# Reading a nanobody interface on a ribonuclease H-like protein

The surface this nanobody covers combines a helical face with neighboring strands and loops. It belongs to a ribonuclease H-like domain-containing protein from a Nitrospinota bacterium.

Target: MEIDFFKKPGENAAPKKRVVVFDIETRLGADEVGGWGNKHLMRVAVAVAHDSLDGSFKVFYEEQAKELIALLKCADLVVGYNIRNFDYAVLRPYTDEQLEKTLPTFDLCEEVEKILRFRLKLDSIAQSTLGVGKSADGLQSLKWVKEGKLDLVRDYCIQDVKVTLDVFNYALENKKLFYADKSGKKKEIPAAWDLAPRYRRG

Starting nanobody: QVQLQESGGGLVQPGGSLRLSCAASGDTSGILSAGWYRQSPGKQRELVATIFESGMTLHVYSVKGRFTISRENAKNAWYLQMNSLKPEDTGVYYCHALILNSPASWGQGTQVTVSS

Co-folded model of the target and the binder:
């Protein structure tokens, strides 16, 4: 199991794929940029990535957005929640590449939607699967940016990346996830994903 | 590198309290968050609570309202106050630190047993 905390990196070494899980918090919201069609105007406030190569979390502020993109381009798989539609659009001004077409993307939001035929918030899956709730949402993150509290924005972003990573690993280990329906009843998501055809071919 | 040492575990009756402590040593400047995980026999290790550099906290729902995580930055230490303990809280508790640009650090674990 990738979550075996007693195994150190490289202890039972075999070729491993480099998986990068990331999330971005923006400086501006949809209302401030003229709608959801203008995500490229929202700007990076903080981005966080977990890099499976060394098992570390990395933090990127706006002036380091190109370093984030360089990391994503090194990954065999890029994982996130709604990253194809949102985060890559936010990154558009920092690169001449169409990241949504060139990066080896595993978007948990899309994969869950393919199974259920409707969208879920990450928090809904995290609550039912991991027993973990987030203390804030994206609107509160924007308020913290405007208040100059980037340390809170960073810590919120770290939390989102950690939750995304744990949901992803839970699905790989257990071949299922859970959510609560409108009545509060726990429902199963059959998530027996095969990652082999998803990795970057080189 | 960061080394972590837990203390404060033990045997306690249901409804009782314990306070776990974790002391960090080494290069502690990159600690992004500090926290506690627990593992019951035959189960996967699970998150209990996390405290971030900003003071933001996270508790899993099963312990919310009963457990409180806190941090004493001057001592590079963090604590888990565990109240209203239940038999299902029994397990080995590990302190944990997420470290910027480095693998996470773990303590060796301390046993908590809630039994009459």
């Amino acid at each position: 199991m990738e979550i075996d905390f007693f195994k150190k990196p490289g202890e039972n070494a075999a070729p491993k794929k480099r998986v990068v899980v990331f999330d971005i918090e923006t400086r501006l919201g949809a209302d401030e940029v003229g709608g959801w069609g203008n995500k490229h105007l929202m700007r990076v406030a903080v981005a966080v990535a977990h890099d499976s190569l060394d098992g570390s979390f990395k933090v990127f502020y706006e002036e380091q957005a190109k370093e984030l993109i360089a990391l994503l381009k090194c990954a065999d798989l890029v994982v996130g929640y709604n990253i194809r539609n949102f985060d890559y659009a936010v990154l558009r001004p920092y690169t001449d590449e169409q990241l949504e077409k060139t990066l080896p993307t595993f978007d948990l939001c899309e994969e869950v939607e393919k199974i259920l035929r409707f969208r879920l918030k990450l928090d809904s899956i995290a609550q039912s699967t991991l027993g973990v709730g987030k203390s804030a949402d994206g609107l509160q993150s924007l308020k913290w940016v405007k208040e100059g509290k980037l340390d809170l924005v960073r810590d919120y972003c770290i939390q989102d990346v950690k939750v995304t990573l744990d949901v992803f690993n839970y699905a790989l280990e257990n071949k299922k996830l859970f959510y609560a329906d409108k009545s509060g009843k726990k429902k199963e998501i059959p998530a027996a994903w095969d990652l082999a055809p998803r990795y970057r071919r080189g | 590198q960061v080394q972590l040492q837990e203390s404060g575990g033990g045997l306690v009756q249901p409804g009782g309290s314990l306070r776990l402590s974790c002391a960090a040593s080494g290069d502690t400047s990159g600690i992004l968050s500090a926290g506690w995980y627990r593992q019951s026999p035959g189960k996967q290790r699970e998150l209990v609570a996390t405290i971030f550099e900003s003071g933001m906290t996270l508790h899993v729902y099963s312990v919310k309202g009963r457990f409180t995580i806190s941090r004493e930055n001057a001592k590079n230490a963090w604590y888990l106050q565990m109240n209203s303990l239940k038999p299902e809280d029994t397990g080995v508790y590990y302190c944990h630190a997420l470290i910027l640009n480095s693998p996470a650090s773990w303590g060796q674990g301390t046993q908590v047993t809630v039994s009459s």

All structures and outcomes here are computed, not measured in a lab. Numbering is sequential along each chain, not an antibody scheme. Residues are the nanobody's unless marked as the target's. Each round alters the running best, initially the starting design.

## CDR contacts with helix and strand

Round 1. L32 in CDR1 rests on target I158, and L98 in CDR3 on target F57. Would L32W with L98V outcompete the running best?

Prediction: No, it would plausibly lose by far. No reliable binding position emerges, so contacts cannot explain the loss.

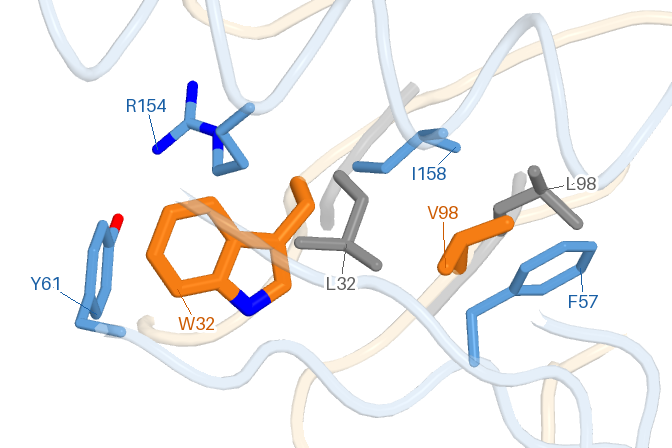
L32W and L98V near target F57 and I158, with old side chains gray, new ones orange and target residues blue. Each close-up shows one of several predicted models, with close polar atoms joined by dashes; the text counts only contacts that most of the models share.

Round 2. L32I and L98W replace the same leucines, against target I158 and F57. Is the expected binding stronger, weaker or unchanged?

Prediction: Weaker. I32 touches target F57 and I158, and W98 reaches target F57 and K162, but S54 leaves target L152. The new shapes may fit less comfortably despite reaching more residues.

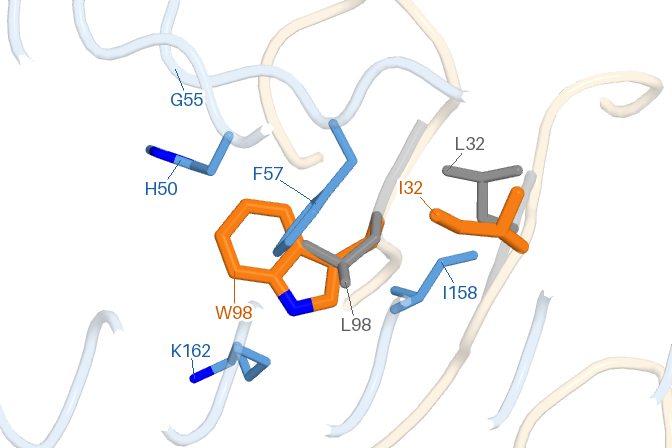
L98W and L32I near target F57, I158 and K162.

Round 3. S54 in CDR2 hydrogen-bonds to target D155 and sits against target D151 and L152, while L100 in CDR3 contacts target V59. Is S54D with L100I predicted to bind better?

Prediction: No, far worse. The nanobody docks differently, pairing D54 with target R43 and leaving I100 without a steady partner. Repulsion between D54 and the two target aspartates is a plausible cause, though the swaps are not separated.

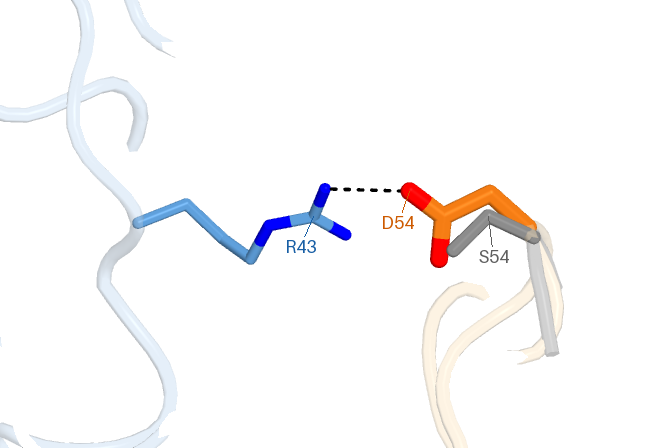
S54D near target R43, with the old binder laid onto the new pose.

Round 4. L32 leans on target I158, and L58 in CDR2 on target V132 and Q159. Would L32Y with L58N beat the running best?

Prediction: No, it would likely lose heavily. Y32 touches target F57 and I158, and N58 hydrogen-bonds to the target G133 backbone. Framework Y61 loses target Q127 and V132, suggesting that this edge of the interface loosens.

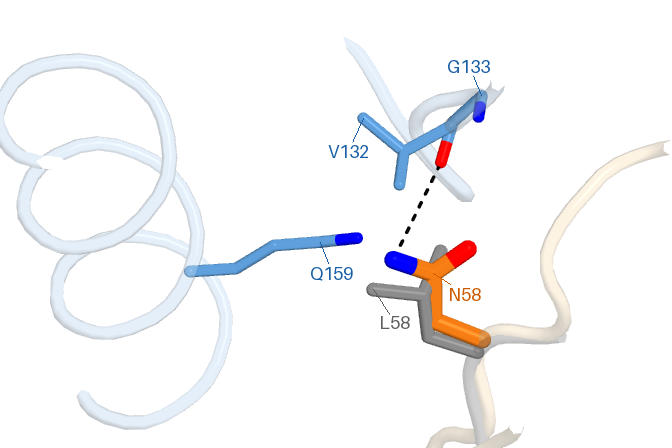
L58N near target V132, G133 and Q159.

## Backbone pairing and the CDR3 edge

Round 5. T57 in CDR2 grazes target S135, and L100 lies on target V59. Does T57I with L100D belong under stronger, weaker or unchanged predicted binding?

Prediction: Stronger, and it becomes the running best. I57 and H59 form backbone hydrogen bonds with target S135 and G133, and L58 gains target K162 and V163. D100 only skims target F57, K58 and V59. Isoleucine favors extended backbones and may help the pairing, but neither swap is tested alone.

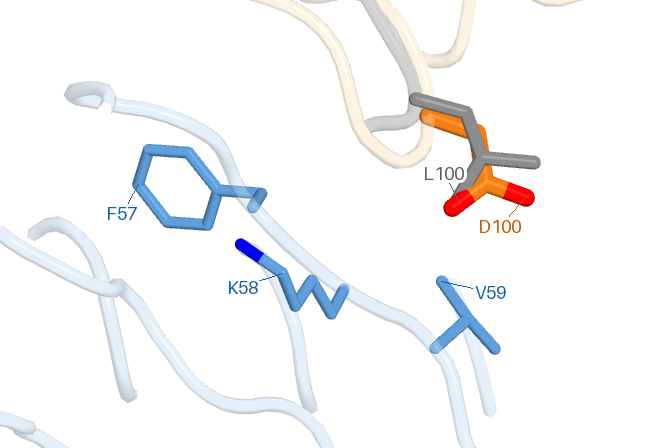
L100D near target F57, K58 and V59.

Round 6. In CDR3, D100 skims target F57 to V59, and P103 skims target D54 to S56. Is D100N with P103R the better binder in the prediction?

Prediction: No, comparable, so neither swap is kept. N100 hydrogen-bonds to the target V59 backbone, while R103 stays peripheral. This rim seems tolerant.

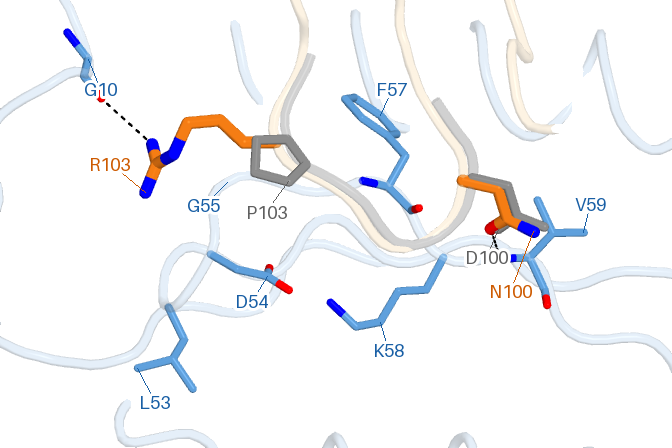
P103R and D100N near target D54, G55, F57 and V59.

Round 7. I57 and H59 pair with the backbone of target S135 and G133, and S102 in CDR3 brushes target S56. Would I57L, H59I and S102L together outcompete the running best?

Prediction: No, they would plausibly lose. Both pairings disappear, although the L57 backbone bonds to target Q159. I59 and L102 make only glancing contact. Side chains here may matter by positioning the backbone.

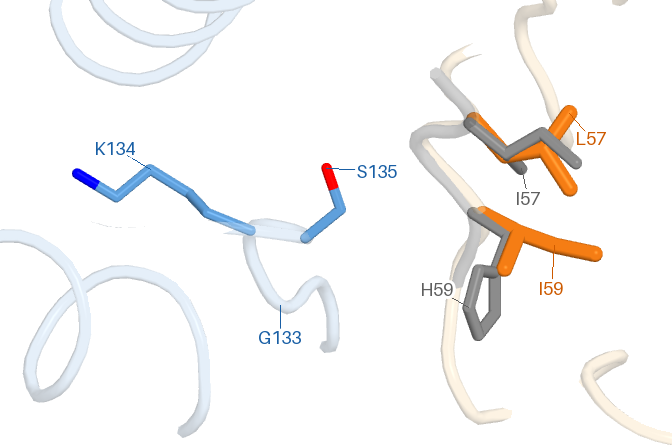
I57L and H59I near target G133, K134 and S135.

## Around the target's D155 helix

Round 8. In CDR2, F52 covers target D155, I158 and Q159, E53 forms a salt bridge with target R154, and L58 contacts target V132, Q159, K162 and V163. Sort F52A, E53H and L58W together: is predicted binding stronger, weaker or unchanged?

Prediction: Weaker. A52 keeps only target D155, H53 loses the bridge, and W58 shifts to target S135 and Q159. I57 loses its backbone pairing. Less coverage of the helix and a displaced CDR2 may both contribute.

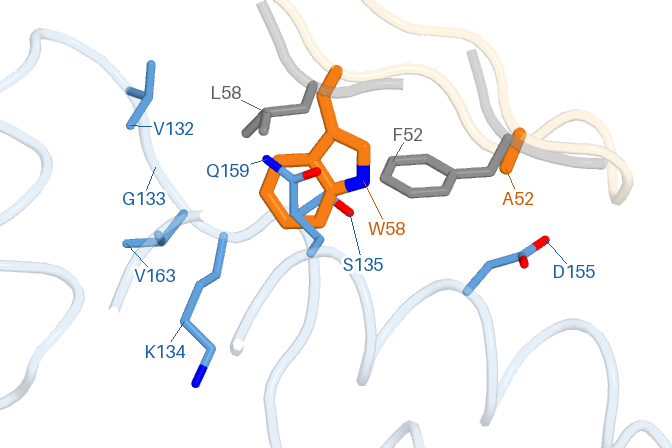
L58W and F52A near target V132, S135, D155 and Q159.

Round 9. E53 bridges to target R154, and L98 rests on target F57. Is E53G with L98E predicted to bind better?

Prediction: Yes, and both swaps carry forward. G53 gives up the bridge but hydrogen-bonds through its backbone to target D155. E98 keeps target F57 and adds a salt bridge with target K162. Glycine's flexibility, the new charge pair or both may help.

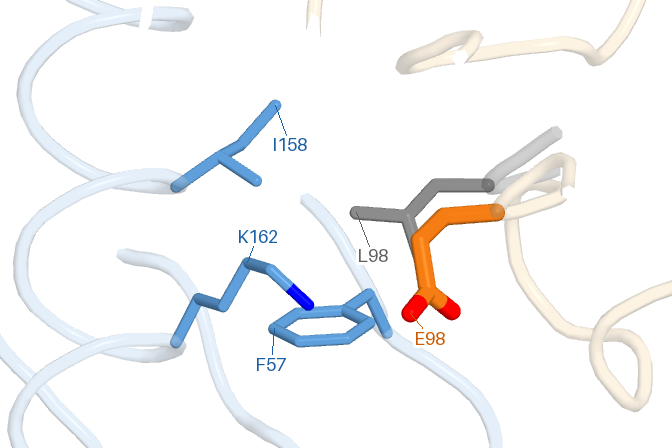
L98E near target F57, I158 and K162.

Round 10. L58 now contacts target V132, K134, Q159, K162 and V163, while D100 skims target F57 to V59. Would L58P with D100T outcompete the running best?

Prediction: Plausibly not; they look evenly matched, and the running best stays. P58 retains only target Q159, and T100 grazes target F57. The contacts do not explain why so much lost packing costs so little.

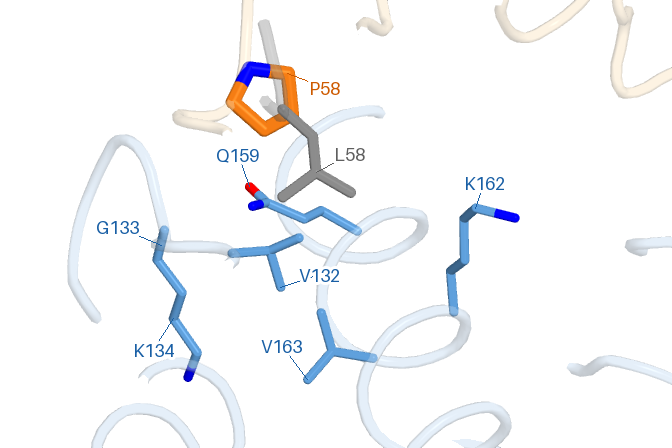
L58P near target V132, Q159, K162 and V163.

Round 11. M56 in CDR2 nestles against target W144, D155 and Y156, and S102 brushes target G55 and S56. Is M56Y with S102L expected to strengthen binding, weaken it or leave it unchanged?

Prediction: Weaken it greatly. Y56 turns toward target S135 and Q159, and L58 loses target V132, K162 and V163. L102 remains marginal. The ring may be too bulky for methionine's niche.

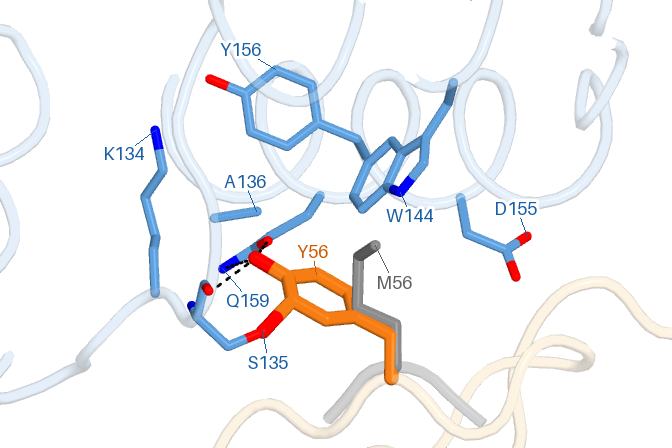
M56Y near target S135, W144, Y156 and Q159.

Round 12. F52 covers target D155, I158 and Q159, G53 bonds to target D155, and E98 contacts target F57 and K162. Is the F52L, G53P and E98W variant predicted to bind better?

Prediction: No, much worse. L52 keeps the same neighbors, but P53 loses the hydrogen bond, plausibly because proline has no backbone NH. W98 touches both old partners but cannot form a salt bridge. Any of the three could contribute.

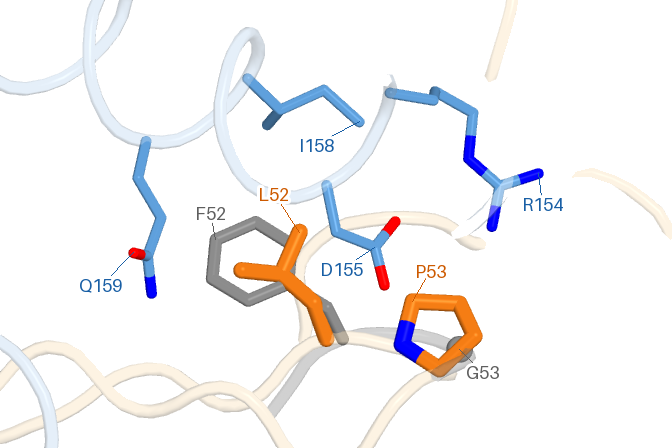
F52L and G53P near target D155, I158 and Q159.

Round 13. M56 sits against target W144, D155 and Y156, with S102 near target G55 and S56. Would M56Y with S102N beat the running best?

Prediction: No, it would likely lose by a wide margin. Y56 again leaves the niche, hydrogen-bonding to target S135 and Q159, while N102 hardly touches the target. Two large losses with different partners at 102 point toward the tyrosine.

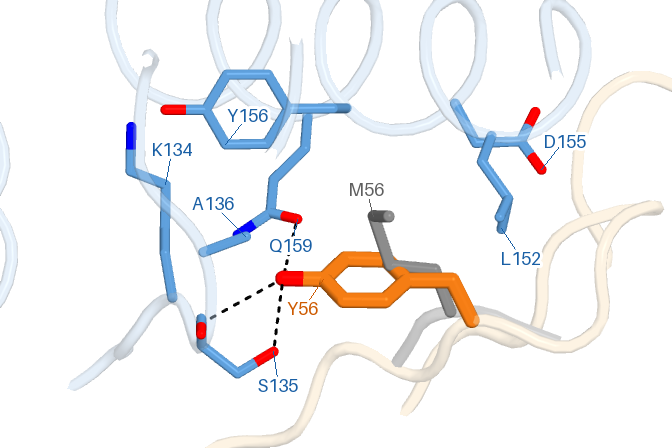
M56Y near target S135, D155, Y156 and Q159.

Round 14. F52 lies on target D155, I158 and Q159, M56 on target W144, D155 and Y156, and A104 in CDR3 grazes target G55. Sort F52Y, M56L and A104P together: stronger, weaker or unchanged predicted binding?

Prediction: Stronger, giving a new running best. Y52 preserves the ring's contacts, L56 keeps the niche and adds target L152, and P104 stays peripheral. I57 and H59 gain hydrogen bonds, although E98 loses its salt bridge. A snugger CDR2 is plausible, but no single swap can take credit.

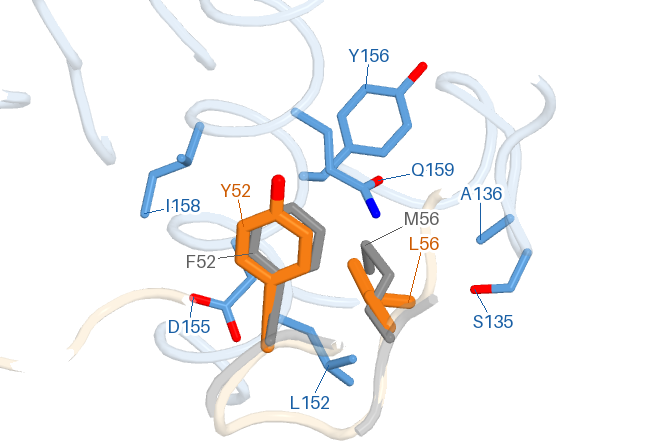
M56L and F52Y near target L152, D155, Y156 and I158.

Round 15. Y52 covers target D155, I158 and Q159, while N101 in CDR3 pairs with the target F57 backbone and touches target K58. Is Y52N with N101L predicted to bind better?

Prediction: No, far worse. L101 keeps both contacts, but N52 holds only target D155, and G53 loses its bond to that residue. Removing the ring is the likelier cause.

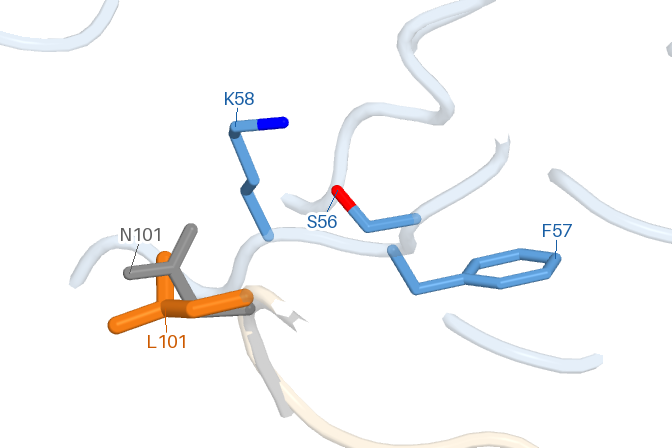
N101L near target S56, F57 and K58.

## What this target wants

The overall best comes from round 14. It carries F52Y, E53G, M56L, T57I, L98E, L100D and A104P, and is predicted to bind far better than the start, with a confidently modelled interface.

Best design: QVQLQESGGGLVQPGGSLRLSCAASGDTSGILSAGWYRQSPGKQRELVATIYGSGLILHVYSVKGRFTISRENAKNAWYLQMNSLKPEDTGVYYCHAEIDNSPPSWGQGTQVTVSS

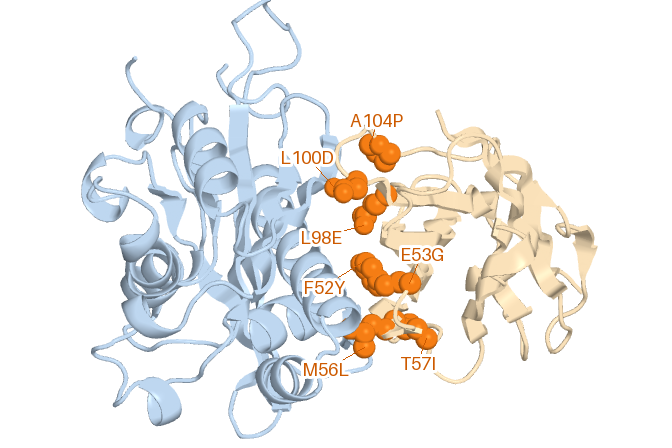
The whole final complex, with the target pale blue, the binder pale orange and side chains that differ from the start as orange spheres.

The predictions favor an interface centered on CDR2: an aromatic ring at 52 across the helix, G53 and S54 hydrogen-bonding to target D155, and leucine or methionine at 56 against target W144 and Y156. I57, H59 and framework Y61 pair with the backbone of target S135, G133 and G131. Position 58 accepts leucine or proline.

Elsewhere, they favor keeping L32 on target I158, Y37 bonded to target K162, and E98 and the N101 backbone against target F57. Position 100 tolerates small polar residues.

They disfavor tyrosine at 56 and, less certainly because swaps came in groups, aspartate at 54, proline at 53, a nonaromatic residue at 52, and large rings at 32, 58 or 98.